# Shaping a nanobody against a Bacteroides DUF559 protein

A loop phenylalanine offers its aromatic ring at a site that mixes nonpolar and charged side chains. It belongs to our target, a DUF559 domain-containing protein from unclassified Bacteroides. All structures and binding outcomes here are computed, and none has been measured.

Target sequence: MNITEVNNNEYTHPAAERLWQMLKDRQVKDLFFFHHCRVGMYTLEFYCPAVYLAVELYNETDSSDIPDAEREEYLEDCYGIRIIRFGRQEVLDEPSHVQNEIVRQVEGRMFCEEEPKPHS

Starting nanobody, numbered sequentially rather than by an antibody scheme: QVQLQESGGGLVQAGDSLRLSCAASGRPLLQYAVGWFRQAPGKEREFVAASFIETYYADSVKGRFTISRNNAKNTVYLQMNSLKPEDTAVYYCVARDYPPDPNLLSPEDYDYWGQGTQVTVSS

In silico complex, binder last:
């Protein structure tokens, strides 16, 4: 069972909504992004399986909101998934910069020669 | 419109390995979930493997078959090891758009099909 619907109230932050509006409906290089996608033991906030790229938000005002190195190593080593992160205020204040960086990251990965070795 | 063409089938002995290729044209493969189905004589089409969010395999082929793809060559592969006579079938390459809630095991969920390549495993 996929995770097509989580609690609607959990993700009402304007930055998360703004970012999803940039990614949904194949707006990035005609590629599909999933919202809240489980991969192995972890859930990815926004994930494009075609290029193994996840996009996540962090809260600039929360010093404990830092990358989880064990999670990132697991996703990279087992699934070849790269996570890029943007600040919530960065998304709201500089949406064009965020969109351009996502496009750049997607384009850099579009010609990967081999799928990661995920668990099934 | 993506077009799919399988190759690499043939006659092999039990225990042998064989690698199927599926060349795609018309559209980039990275826009699609891809997979393999097979159909033995007198039987229904059977799910073999899919590459979607993760890789998925039928229980009968787990540990022996591996699906992979090369996006630069617009090609998907099925590496088949430790072949058995019951693997004898026509193997079809399949593709579909990425949906939010796919049923990867159902033939009806794949819009694009190759013509098939025969694999025959003699005992």

In the starting model, the binder's CDR1 pairs Arg27 with target Asp30 and rests Leu30 against target Leu31 and Met110. CDR2 brings Phe52 and Ile53 onto that phenylalanine, target Phe34. CDR3 sets Tyr98 against target Phe32, Phe34 and Pro49. Each candidate is compared with its parent, the best design so far.

## Candidate 1

Q: Should P100Q be considered a gain-of-binding change?

A: No, predicted binding is about the same, and the parent stays. In CDR3, binder Pro100 only grazes target Asn2, Thr4, Phe32 and Phe34, and glutamine just brushes Phe32. Hydrogen bonds appear elsewhere, to target Arg26 and Ala50, without net benefit.

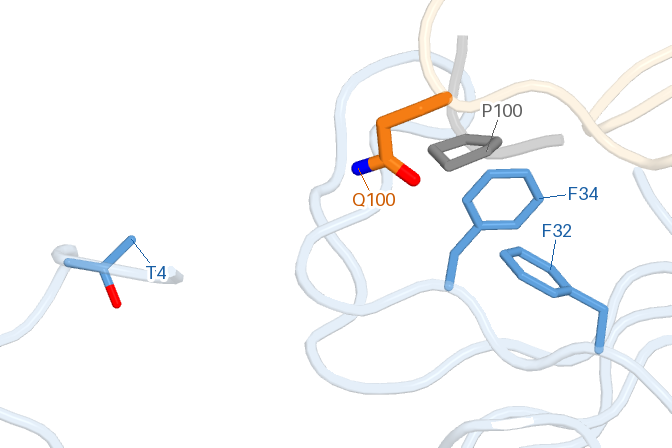
P100Q is shown with the old side chain gray, the new one orange, and target Thr4, Phe32 and Phe34 blue. In every panel, a dashed line is a polar contact in that particular model; the text counts only contacts that most of the models share.

## Candidate 2

Q: Is Y98F predicted to strengthen or weaken binding?

A: It is predicted to weaken it. Phenylalanine keeps the ring that binder Tyr98 lays against target Phe32, Phe34 and Pro49, but lacks the hydroxyl. That group may matter, though the candidate cannot be placed reliably enough to show why.

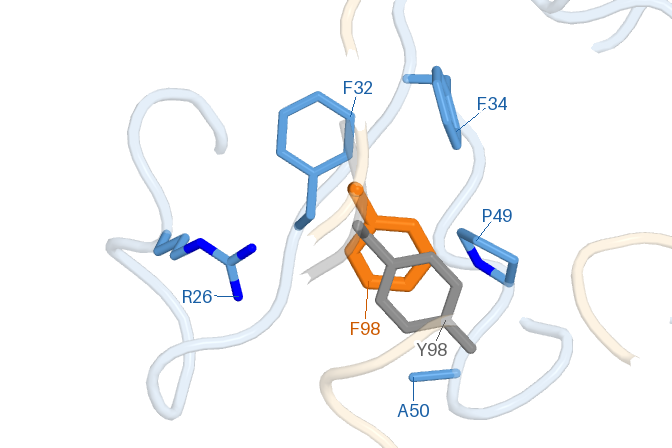
Y98F is shown with target Arg26, Phe32, Phe34 and Pro49.

## Candidate 3

Q: Rank P100W against the parent: which is expected to bind more strongly?

A: The parent, by far. Binder Pro100 makes only glancing contact, and tryptophan may be too bulky for the space beside target Phe32 and Phe34. With no dependable model of this complex, that remains an inference.

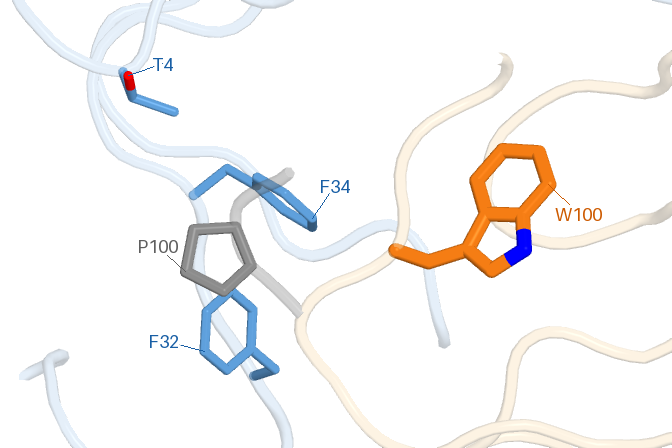
P100W is laid onto the parent's pose beside target Thr4, Phe32 and Phe34.

## Candidate 4

Q: Is binding enhanced by F52G+P99L+P102V?

A: No, predicted binding is diminished. Glycine removes the binder ring resting on target Phe34, while CDR3 loses two prolines that make little or no contact but may stiffen the loop. The resulting pose is uncertain, and no single change can be blamed.

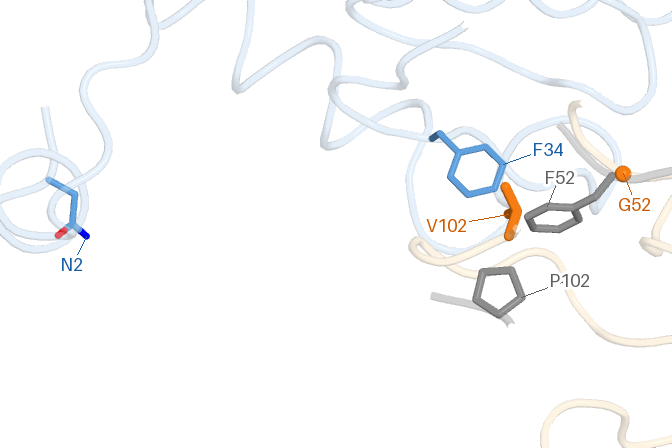
F52G and P102V are shown with target Asn2 and Phe34.

## Candidate 5

Q: Should L30V count as a gain-of-binding change?

A: No, it is predicted to lose binding heavily. Binder Leu30 lies against target Leu31 and Met110. Valine is shorter and may not reach these nonpolar partners, although no trustworthy pose confirms this.

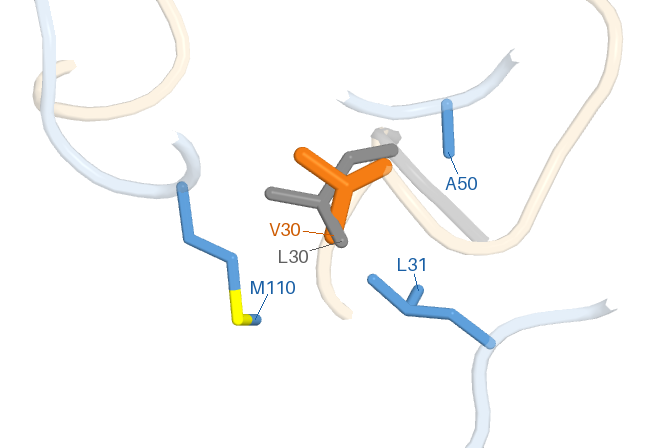
L30V is shown with target Leu31, Ala50 and Met110.

## Candidate 6

Q: Is Q31Y predicted to strengthen or weaken binding?

A: It is predicted to strengthen it, and this candidate becomes the parent. In CDR1, binder Gln31 hydrogen-bonds to target Asp30. Tyrosine instead bonds to the backbone of target Lys29 and lies against target Asp30 and Leu31. The benefit plausibly comes from combining a polar group with a broad packing surface.

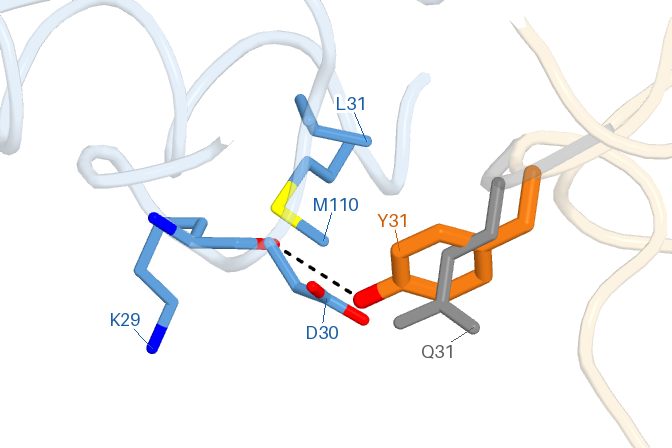
Q31Y is shown with target Lys29, Asp30 and Leu31.

## Candidate 7

Q: Rank F52L+I53V+D97E against the parent: which binds more strongly?

A: The candidate is predicted to be stronger, and all three changes carry forward. Binder Leu52 gives up the contact with target Phe34. Binder Val53 keeps isoleucine's partners, target Phe34 and Cys37, and adds the strand residues Val39 and Tyr47.

In CDR3, binder Asp97 has no steady partner, whereas the longer Glu97 forms a salt bridge with target Arg26. Binder Leu30 also picks up target Ala50. Both packing and charge pairing could help, but their contributions cannot be separated.

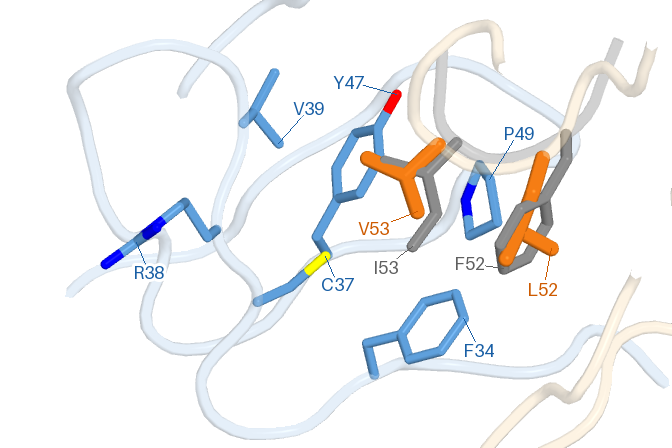
I53V and F52L are shown with target Phe34, Cys37, Val39 and Tyr47.

## Candidate 8

Q: Is binding enhanced by L30R+V53I+L105P?

A: No, predicted binding is greatly diminished. Binder Arg30 keeps target Ala50 but loses Met110, and framework Ala72 leaves target Glu113. Binder Ile53 retains valine's partners, while position 105 has no steady contact before or after. A charge in a nonpolar patch is a reasonable suspect, though it is not tested alone.

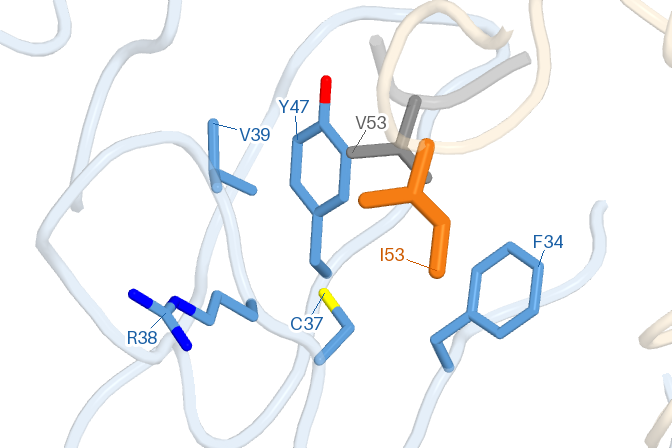
V53I is shown with target Phe34, Cys37, Val39 and Tyr47.

## Candidate 9

Q: Should E54V+Y98L+P100R be considered a gain-of-binding candidate?

A: No, it suffers a large predicted loss. Binder Glu54 hydrogen-bonds to the backbone of target Gly40, whereas valine rests on target Val39 and Tyr79. Binder Leu98 keeps target Arg26 and Phe32 but loses Pro49, and binder Arg100, like proline, only skims the target. The salt bridge from binder Glu97 also disappears. Gains elsewhere, including a backbone hydrogen bond from binder Val53 to target Tyr47, apparently cannot compensate.

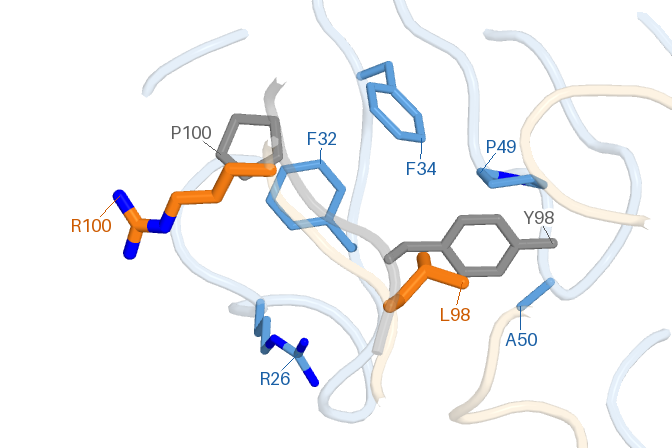
Y98L and P100R are shown with target Arg26, Phe32, Phe34 and Pro49.

## Candidate 10

Q: Is L30F predicted to strengthen or weaken binding?

A: It is predicted to weaken it sharply. Binder Phe30 keeps target Ala50 and Met110 and even adds Leu31, so the contacts do not explain the result. Perhaps a rigid ring fits this patch less comfortably than leucine.

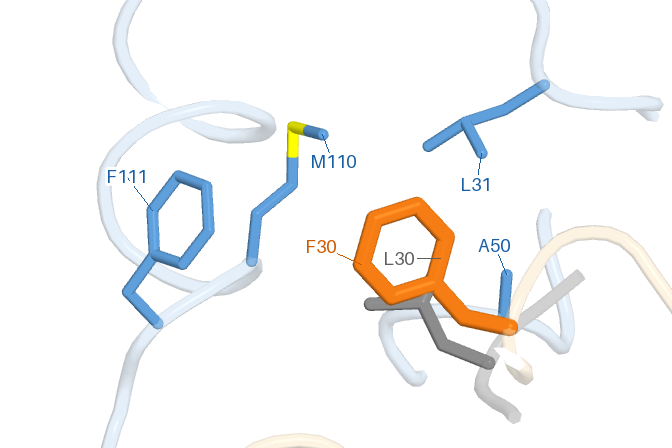
L30F is shown with target Leu31, Ala50, Met110 and Phe111.

## Candidate 11

Q: Rank S51P+V53R+E54A against the parent: which binds more strongly?

A: The parent, by a wide predicted margin. Binder Arg53 loses target Val39 and Tyr47, and binder Ala54 trades the bond to target Gly40 for contact with Val39. Binder position 51 still has no steady partner, but proline could distort CDR2. The whole nanobody shifts, gaining framework contacts with target Glu115, Pro118 and His119 while losing the salt bridges to target Asp30 and Arg26. Any of the changes could contribute.

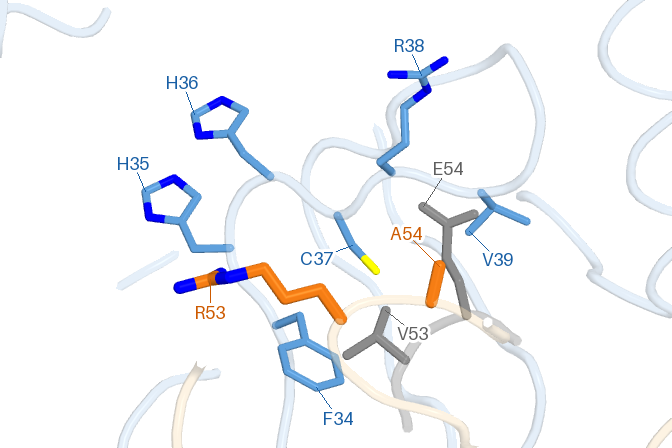
V53R and E54A are shown near target Phe34, Cys37 and Val39, with the parent laid onto the new pose.

## Candidate 12

Q: Is binding enhanced by Y98Q?

A: No, computed binding falls steeply. Binder Gln98 keeps its backbone hydrogen bond to target Arg26 but loses the packing against Phe32 and Pro49. A flexible, polar side chain seems a poor substitute on that nonpolar surface, even though binder Leu30 and Leu52 gain contacts.

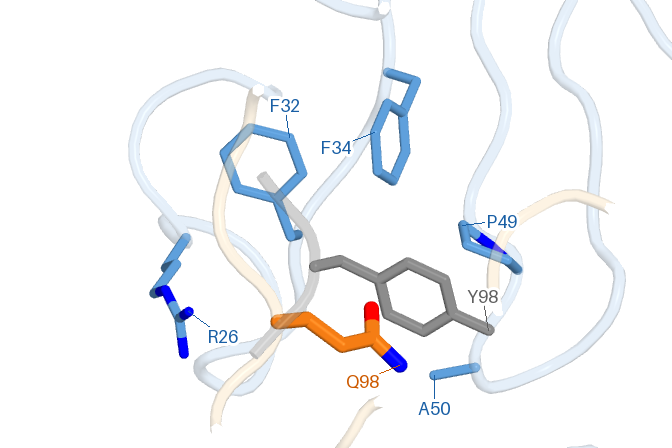
Y98Q is shown with target Arg26, Phe32 and Pro49.

## Candidate 13

Q: Should Y98L on its own count as a gain-of-binding change?

A: No, the predicted loss is large. Leucine also preserves the backbone bond while losing target Phe32 and Pro49, so nonpolar character alone seems insufficient. Elsewhere, binder Leu30 swaps target Ala50 for Leu31, and binder Leu52 meets target Phe34. This change could by itself account for candidate 9.

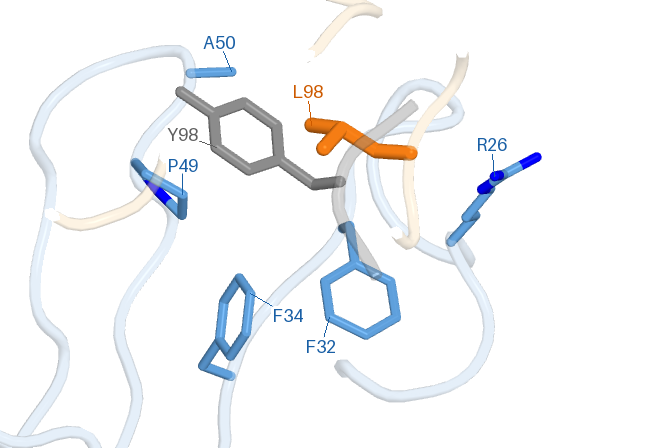
Y98L is shown with target Arg26, Phe32 and Pro49.

## Candidate 14

Q: Is Y98A predicted to strengthen or weaken binding?

A: It is predicted to weaken it greatly. Binder Ala98 retains the backbone bond to target Arg26 and loses Phe32 and Pro49. With no other contacts changing, this is the cleanest suggestion that the ring's packing matters.

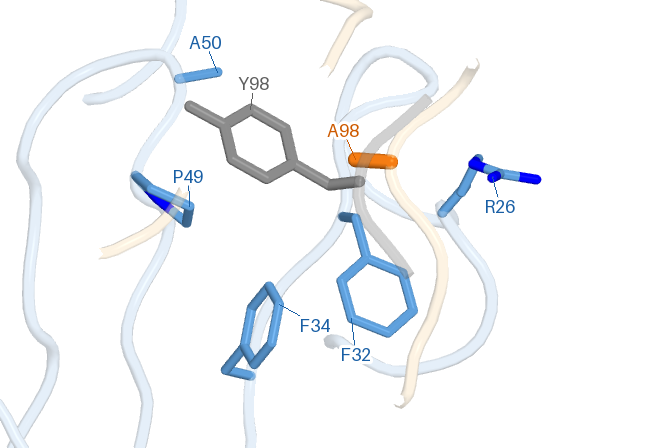
Y98A is shown with target Arg26, Phe32 and Pro49.

## Candidate 15

Q: Rank P99R against the parent: which binds more strongly?

A: The candidate appears stronger in the prediction, and the change is kept. In CDR3, binder Arg99 only grazes target Phe32 and Phe34, just as proline does, so the contacts leave the gain unexplained.

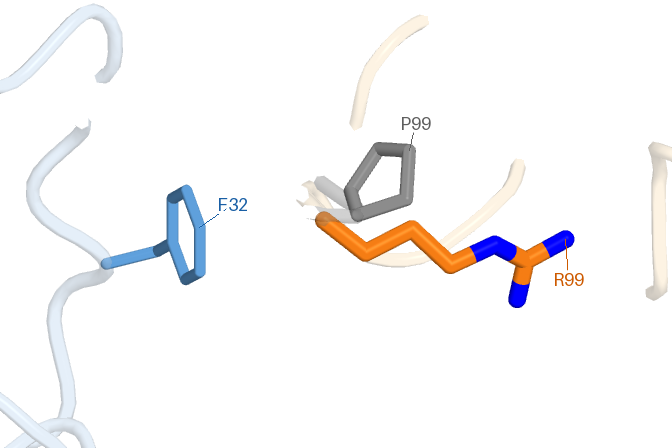
P99R is shown with target Phe32.

## What this target wants

The best design carries Q31Y+F52L+I53V+D97E+P99R and is predicted to bind far better than the start, with a confidently modelled interface.

Final sequence: QVQLQESGGGLVQAGDSLRLSCAASGRPLLYYAVGWFRQAPGKEREFVAASLVETYYADSVKGRFTISRNNAKNTVYLQMNSLKPEDTAVYYCVAREYRPDPNLLSPEDYDYWGQGTQVTVSS

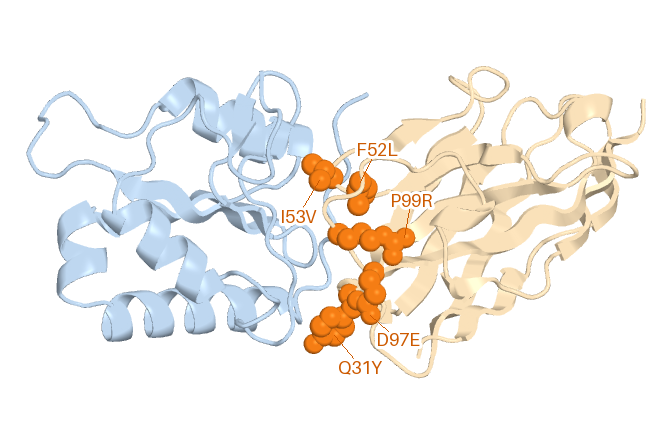
The final complex has the target in pale blue and the binder in pale orange, with side chains that differ from the start as orange spheres.

The predictions favor tyrosine at binder position 98, covering target Phe32, Phe34 and Pro49, and leucine at binder position 30, against target Ala50 and Met110. They also favor binder Tyr31, which both packs and hydrogen-bonds along the target loop from Lys29 to Leu31.

A compact, nonpolar binder Val53 against the target's strands and an acidic Glu97 facing target Arg26 are favored as a set with binder Leu52. Binder Arg99 helps for unclear reasons. The final model also pairs binder Arg27 with target Asp30 and binder Glu54 with target Tyr79, though neither is tested alone.

The predictions argue against replacing binder Tyr98, especially with a nonaromatic residue, against valine or phenylalanine at position 30, and against tryptophan at position 100. More tentatively, since it comes with other changes, they disfavor arginine at binder positions 30 and 53, where the target presents nonpolar surfaces.